Engineer: The target is a bacterial VapC toxin family PIN domain ribonuclease: MNKDKVFLDSDVILDLLTERKPYFEPSLELFLLIQKKTVLAFTSPVVIANMFYILSRHFNKDKAIRSLTKIKKLVKVLNCGDDEIERALSSDFKDFEDAIQYFTALTHEMDIILTRNVKDYKMAKINVSTPLEYVNTLN

The starting nanobody, numbered sequentially along its chain, is: QLQLVESGGGLVQAGGSMRLSCAASGTDDILAIGWHRQAPGKQRELVAKIILDFRNIDDSVKGRFTISRDNTKNTVYLQMNSLKVEDTAVYYCAARIRSNPYTLYWGQGTQVTVSS

Predicted starting complex, target first:
Amino acid sequence: MNKDKVFLDSDVILDLLTERKPYFEPSLELFLLIQKKTVLAFTSPVVIANMFYILSRHFNKDKAIRSLTKIKKLVKVLNCGDDEIERALSSDFKDFEDAIQYFTALTHEMDIILTRNVKDYKMAKINVSTPLEYVNTLN
Amino acid sequence: QLQLVESGGGLVQAGGSMRLSCAASGTDDILAIGWHRQAPGKQRELVAKIILDFRNIDDSVKGRFTISRDNTKNTVYLQMNSLKVEDTAVYYCAARIRSNPYTLYWGQGTQVTVSS
Repeated sequence: MNKDKVFLDSDVILDLLTERKPYFEPSLELFLLIQKKTVLAFTSPVVIANMFYILSRHFNKDKAIRSLTKIKKLVKVLNCGDDEIERALSSDFKDFEDAIQYFTALTHEMDIILTRNVKDYKMAKINVSTPLEYVNTLN
Repeated sequence: QLQLVESGGGLVQAGGSMRLSCAASGTDDILAIGWHRQAPGKQRELVAKIILDFRNIDDSVKGRFTISRDNTKNTVYLQMNSLKVEDTAVYYCAARIRSNPYTLYWGQGTQVTVSS
């Protein structure tokens, strides 16, 4: 039996760490499943860098580092390099960071991308859903 | 069903220390658990909580209070040091569970009185 490999966008992780309602509660349930290893969670170095910037302004640099250190124990960071950047630059994605996440997820054969911005991925070849929609399918 | 039982409250002199305990019982997964307090004539306010493995401590008690969890006993602790008269309040344990994550469940509360 194979566990789902899920790619997490920045907003999903930030909703947990900043307790941003109404998205906090679905992220909380999702991360419980990740902690139990029912679901295998992944992200990109670009997401980590973006999160450090946002968390540093929301809290401070020390809190950002401590939070990301704990996240890295739960979420594996995928390699993202020249091929993914080149494909993103050649794509018609409106948001360049979303393109990077998409091609990183595609290269590493993720089962699904979890994001609040499902509409940004409407031409995606990978399943895309919100955390709430995803956790509901597991019930 | 979730049951939260607080203990450890009482009377303490200013500058002293006290440890509160909250034992959680039930069959559901606990997503978050922590402590709120309500001083006379004031609204209930967050003191400290643990969300999964992430600890949040309110700035007003940072450096004096710490929160910890014993996963083997499903118990959360609030260690209160350098207590002030202003810390006098009813302290409530509160938790979120997986089956109903939008609802915060409350214990009965335990009185903490700090005398000068």

Where do they meet?

Analyst: On a mostly helical target surface, where Leu17, Phe24, Leu28 and Leu32 lie among charged residues such as Glu19, Glu25, Glu29 and Lys70. Every structure and binding outcome here is a computed prediction, not a measurement. The starting design is our first reference.

Engineer: What about Asp29Val with Tyr102Gly? Binder Asp29 touches target Leu32 and Lys36, and binder Tyr102 rests against target Glu25.

Analyst: Computed binding drops sharply, and no reliable pose emerges. Losing both a salt bridge and an aromatic contact may be responsible.

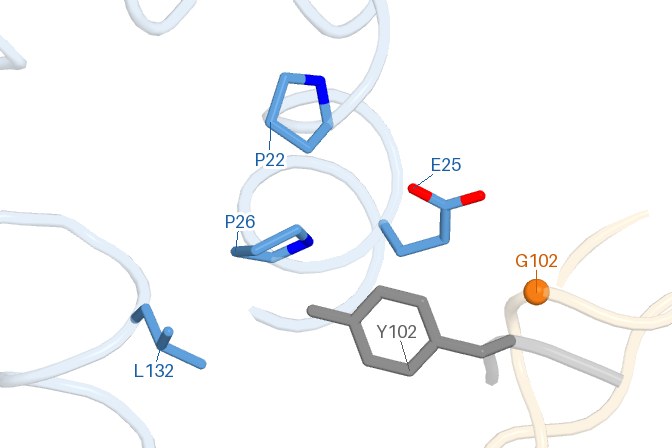
Tyr102Gly near target Glu25, Pro26 and Leu132, with the old side chain gray, the new orange and target residues blue. Throughout, dashed lines are the polar contacts of just the one model drawn; the discussion ignores those that don't recur across predictions.

Engineer: Leu31Tyr with Arg98Lys? The leucine touches target Leu28 and Leu32, and the arginine pairs with target Glu29.

Analyst: That variant is a far poorer predicted binder. Its placement is uncertain, so crowding by tyrosine is only a guess.

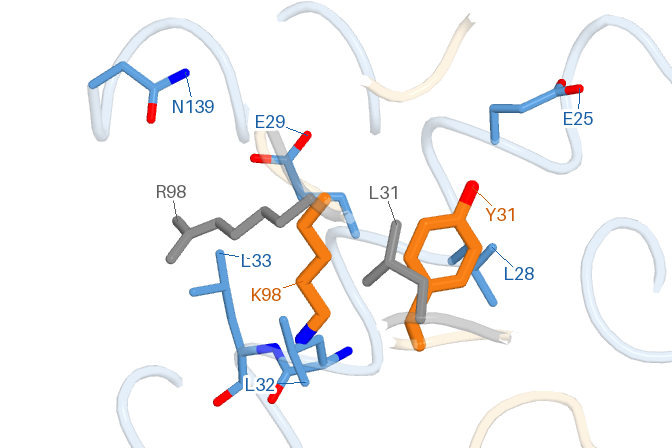
Leu31Tyr and Arg98Lys laid onto the reference pose, near target Leu28, Glu29 and Leu32.

Engineer: Leu31Trp at that same leucine patch, plus Ile51Lys, where isoleucine meets target Glu19 and Phe24?

Analyst: The predicted effect is strongly negative, with no dependable pose. Extra bulk or a partly buried charge could be at fault.

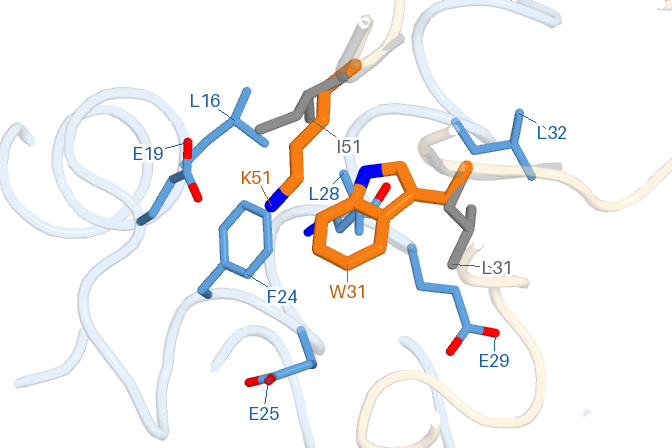
Leu31Trp and Ile51Lys laid onto the reference pose, near target Phe24, Leu28 and Leu32.

Engineer: Lys49Arg with Ile51Arg? Both old residues contact target Glu19, the lysine through a salt bridge.

Analyst: Binding is much less likely, by the model, and no pose is convincing. Two arginines may be too large here despite their complementary charge.

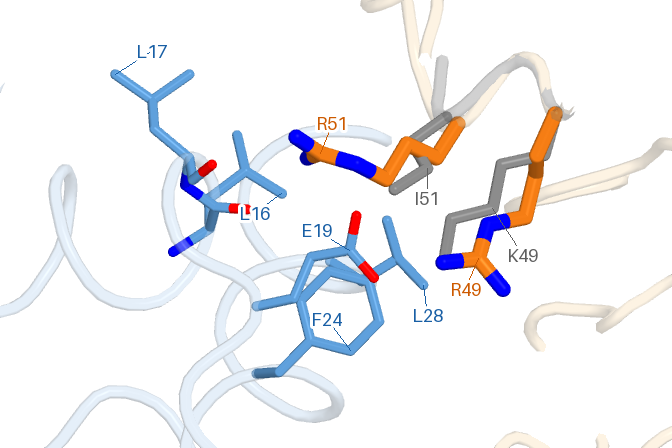
Lys49Arg and Ile51Arg laid onto the reference pose, near target Glu19 and Phe24.

Engineer: Asp29Gly with Arg55Thr? The aspartate pairs with target Lys36, while the arginine sits near the like charge of target Lys70.

Analyst: Computed binding goes down. Glycine makes no lasting contact, threonine only grazes Lys70, and binder Arg98 loses target Glu29. Two lost salt bridges probably outweigh any relief from repulsion.

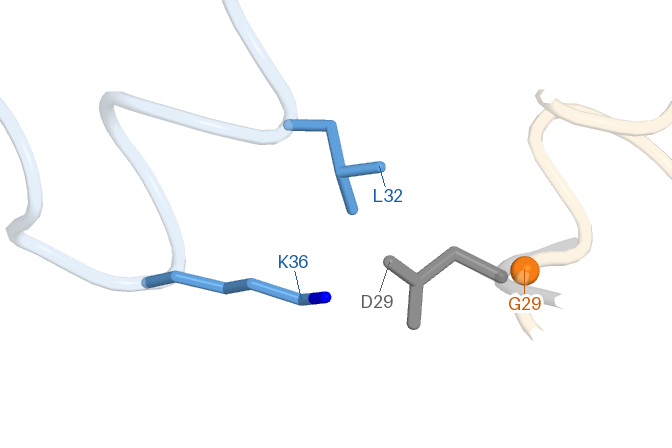
Asp29Gly beside target Leu32 and Lys36.

Engineer: Asp53Leu with Arg96Leu? The aspartate hydrogen-bonds to target Gln35 and, through a backbone bond, Lys70. The arginine pairs with target Glu25 but lies near target Lys21.

Analyst: This is a far better predicted binder and becomes the reference. Binder Leu53 packs against target Lys70, Lys73 and Leu74, while Leu96 brushes the surface and Asp29 loses its contacts. Leucine plausibly suits the lysines' hydrocarbon stems, and removing arginine may ease repulsion, but neither change is isolated.

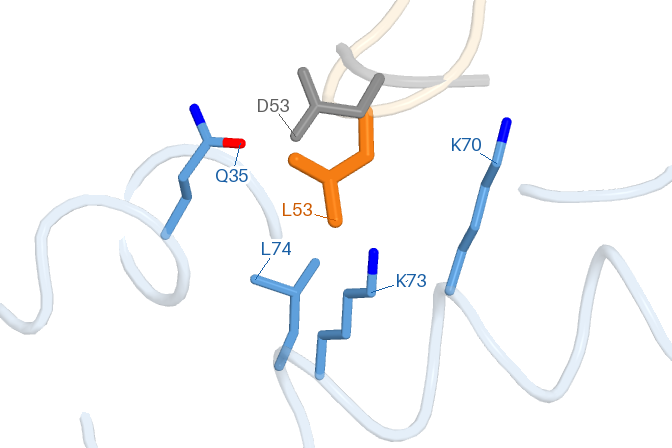
Asp53Leu among target Gln35, Lys70, Lys73 and Leu74.

Engineer: Asp29Arg with Asn56Lys? The aspartate now has no stable partner, and the asparagine hydrogen-bonds to target Glu19.

Analyst: Computed binding goes up, making this the reference. Binder Lys56 forms a salt bridge with Glu19, Arg29 grazes target Asn139, and binder Tyr102 gains packing against target Glu29 and Leu132. Either the charge pairing or that packing could help.

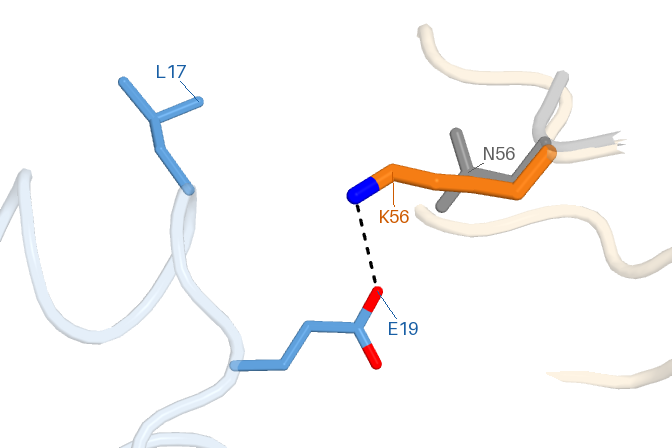
Asn56Lys beside target Leu17 and Glu19.

Engineer: Ala32Leu with Ile97Thr? The alanine just reaches target Leu28, and the isoleucine has no steady contact.

Analyst: The predicted effect is neutral, so the reference stays. The new leucine packs against target Phe24 and Leu28, but binder Ile51 trades target Leu28 for Glu19, suggesting that packing is merely redistributed.

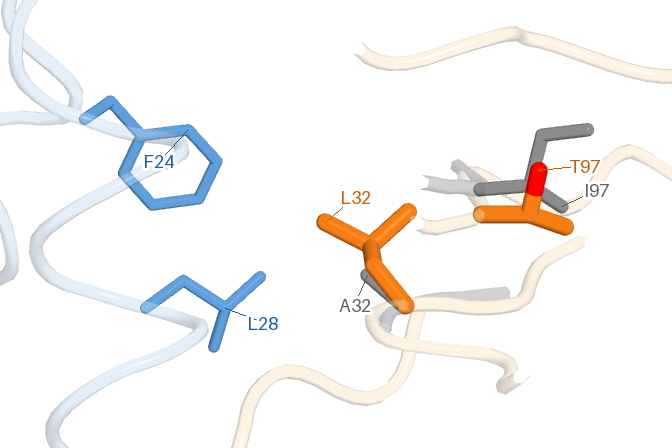
Ala32Leu and Ile97Thr with target Phe24 and Leu28.

Engineer: Arg29Thr with Phe54Met? The arginine skims target Asn139, and the ring lies against target Leu17, Ser67 and Lys70.

Analyst: It is a poorer predicted binder. Threonine finds no partner, and methionine keeps only Lys70. A flexible chain probably covers this patch less well than a ring.

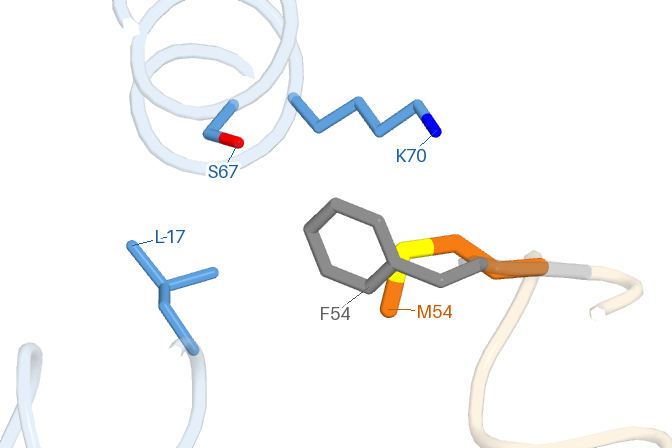
Phe54Met near target Leu17, Ser67 and Lys70.

Engineer: Ile51Met with Leu96Gln? The isoleucine sits on target Phe24 and Leu28, the leucine on target Glu25.

Analyst: Computed binding falls steeply. Without a trustworthy pose, contacts cannot explain why.

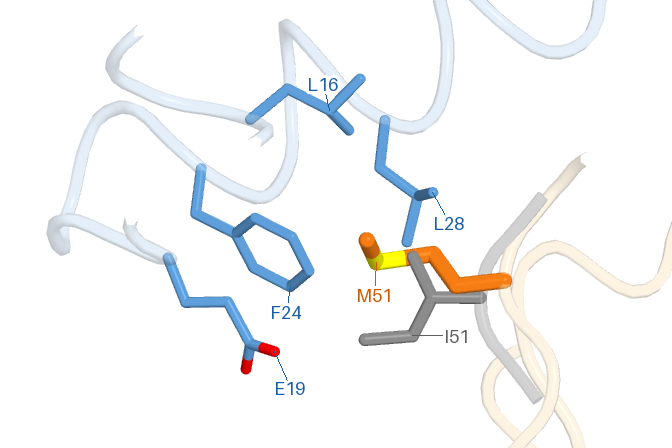
Ile51Met near target Phe24 and Leu28.

Engineer: Lys56Asn with Ile97Val? The lysine pairs with target Glu19, while the isoleucine remains unengaged.

Analyst: Predicted binding is about the same, and the reference holds. Asparagine hydrogen-bonds to Glu19, apparently an adequate substitute for the salt bridge.

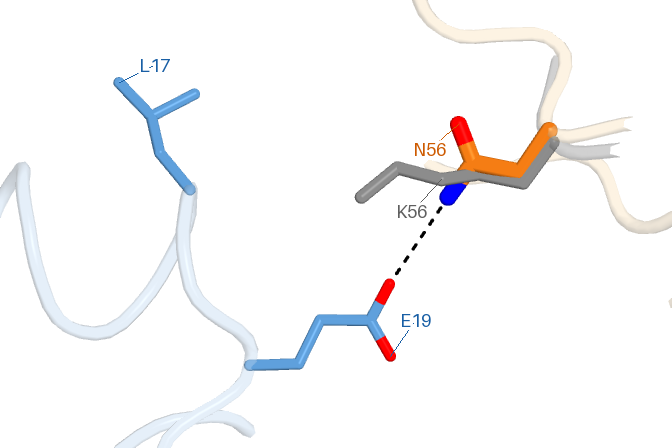
Lys56Asn beside target Leu17 and Glu19.

Engineer: Arg29Asp with Ile51Val? The arginine lightly contacts target Asn139, and the isoleucine covers target Phe24 and Leu28.

Analyst: Computed binding stays level, and neither change is kept. Aspartate has no firm contact, while valine retains both partners. Position 29 seems unimportant now, and a smaller branched residue appears sufficient at 51.

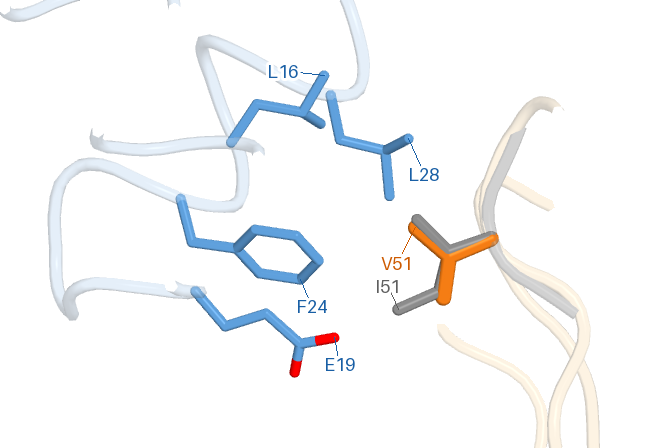
Ile51Val near target Phe24 and Leu28.

Engineer: Leu53Ile with Arg98Lys? The leucine touches target Lys70, Lys73 and Leu74, and the arginine bonds to target Glu29 and Asn136.

Analyst: The variant is less likely to bind, by the model. Lysine preserves arginine's contacts, whereas isoleucine packs only against Lys70 and loses the backbone hydrogen bond. That suggests branching matters at 53, though the lysine may contribute.

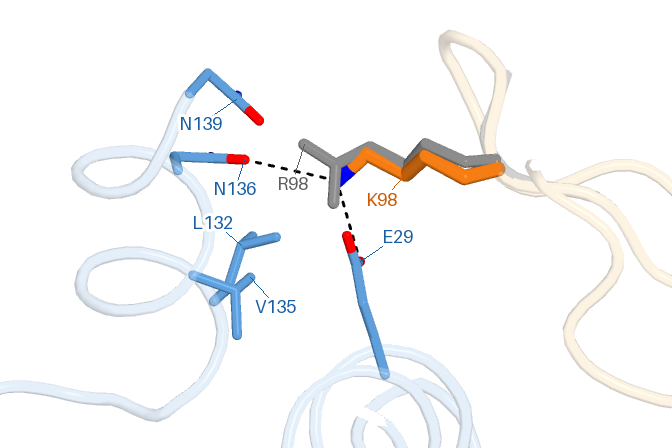
Arg98Lys near target Glu29 and Asn136.

Engineer: Leu31Trp with Lys56Tyr? The leucine nestles against target Leu28, Glu29 and Leu32, and the lysine pairs with target Glu19.

Analyst: The predicted effect is heavily negative, leaving no credible pose. Tryptophan may overfill the leucine's space, and tyrosine cannot form the salt bridge.

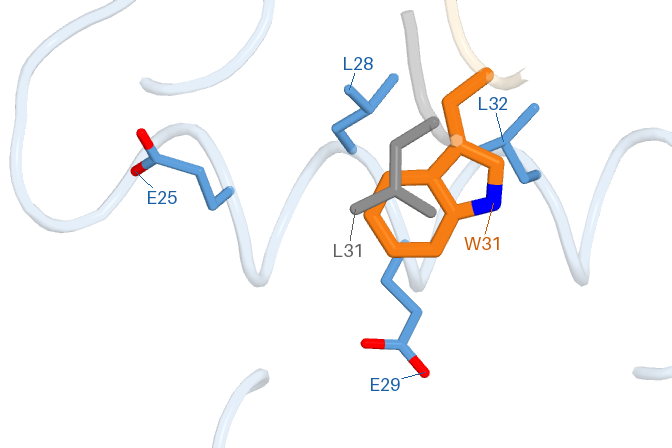
Leu31Trp among target Leu28, Glu29 and Leu32.

Engineer: Ile51Phe with Phe54Ser? The isoleucine meets target Phe24 and Leu28, and the existing ring spans target Leu17, Ser67 and Lys70.

Analyst: This is a much poorer predicted binder. Binder Phe51 keeps both partners, but serine hardly reaches Lys70, and binder Leu53 loses its hold on that lysine. Removing the ring at 54 seems the likelier cause.

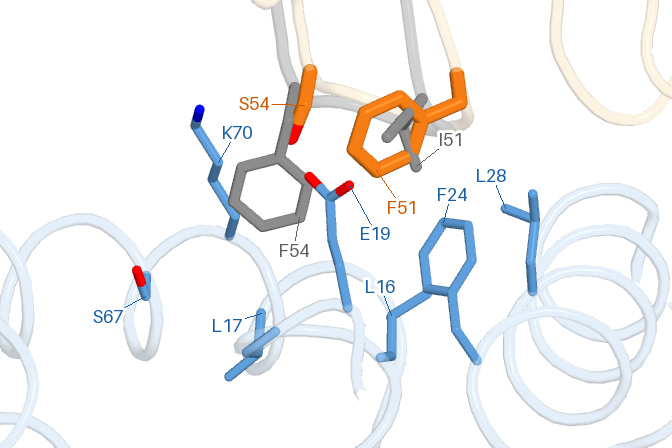
Ile51Phe and Phe54Ser near target Leu17, Phe24, Leu28 and Lys70.

Engineer: Lys49His with Leu96Tyr? The lysine bridges to target Glu19, and the leucine rests on target Glu25.

Analyst: Computed binding goes far down. Histidine scarcely contacts Glu19, though tyrosine keeps Glu25 and hydrogen-bonds to target Lys21. The lost salt bridge and shifted contacts at binder Leu52 and Leu53 may outweigh that gain.

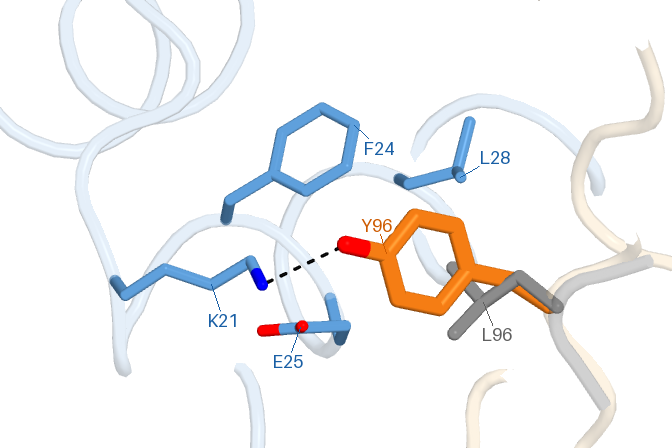
Leu96Tyr near target Lys21 and Glu25.

Engineer: Lys56Tyr with Arg98His? The old residues form salt bridges with target Glu19 and Glu29, respectively.

Analyst: By the model, binding becomes far less likely. Tyrosine has no stable partner, and histidine hydrogen-bonds to Glu29 but loses target Asn136. Giving up both charge pairs is probably costly.

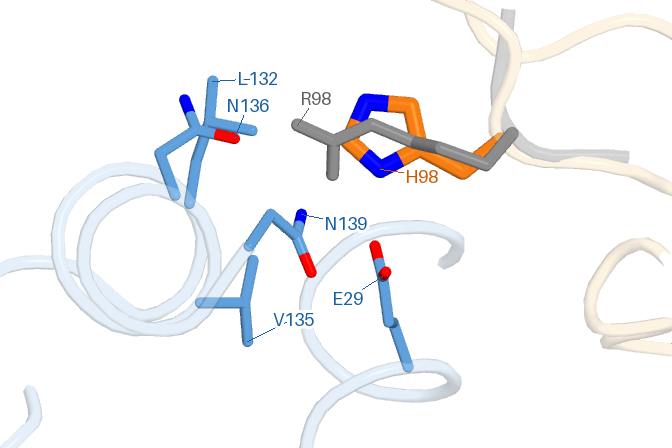
Arg98His near target Glu29 and Asn136.

Engineer: Ile51Trp with Leu96Phe? The isoleucine contacts target Phe24 and Leu28, the leucine target Glu25.

Analyst: The predicted effect is large and negative. Phenylalanine retains Glu25, but tryptophan keeps only Leu28, and binder Lys56 loses its bridge to target Glu19. The added bulk may displace CDR2.

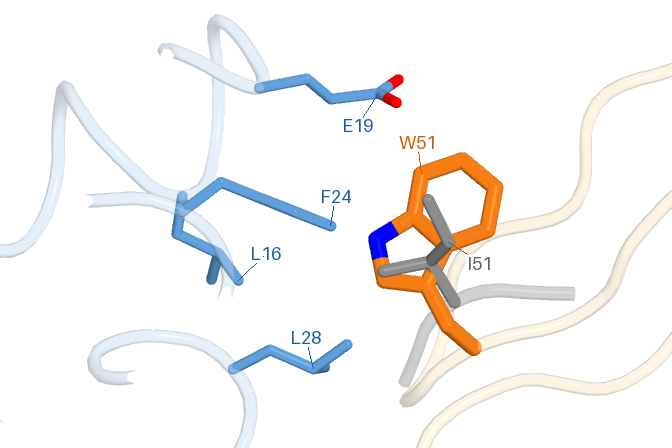
Ile51Trp near target Glu19, Phe24 and Leu28.

Engineer: Which design comes out best?

Analyst: The one carrying Asp29Arg, Asp53Leu, Asn56Lys and Arg96Leu, a far better predicted binder than the start, with a confidently modelled interface: QLQLVESGGGLVQAGGSMRLSCAASGTDRILAIGWHRQAPGKQRELVAKIILLFRKIDDSVKGRFTISRDNTKNTVYLQMNSLKVEDTAVYYCAALIRSNPYTLYWGQGTQVTVSS

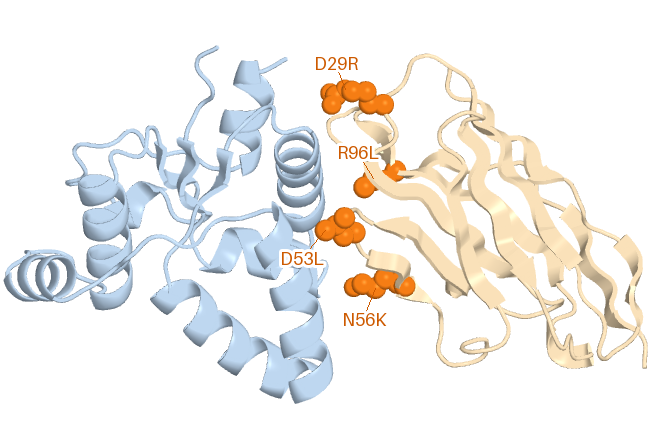
The final complex, with the target pale blue, the binder pale orange and side chains differing from the start as orange spheres.

Engineer: What does this target want from a binder?

Analyst: The predictions favor a hydrophobic center of closely fitting shapes, although paired changes leave individual roles inferred. In CDR2, that means isoleucine or valine at 51 against target Phe24 and Leu28, leucines at 52 and 53 around target Leu74, and phenylalanine at 54 against target Leu17 and Lys70. Binder Leu31, Leu96 and Tyr102 extend the packing.

Around that center, they favor partners for the target's glutamates: lysine at 49 and lysine or asparagine at 56 for Glu19, and arginine at 98 for Glu29. They disfavor variants with aromatics at binder positions 31, 56 or 96, long, bulky or charged residues at 51, histidine at 49 or 98, or no ring at 54.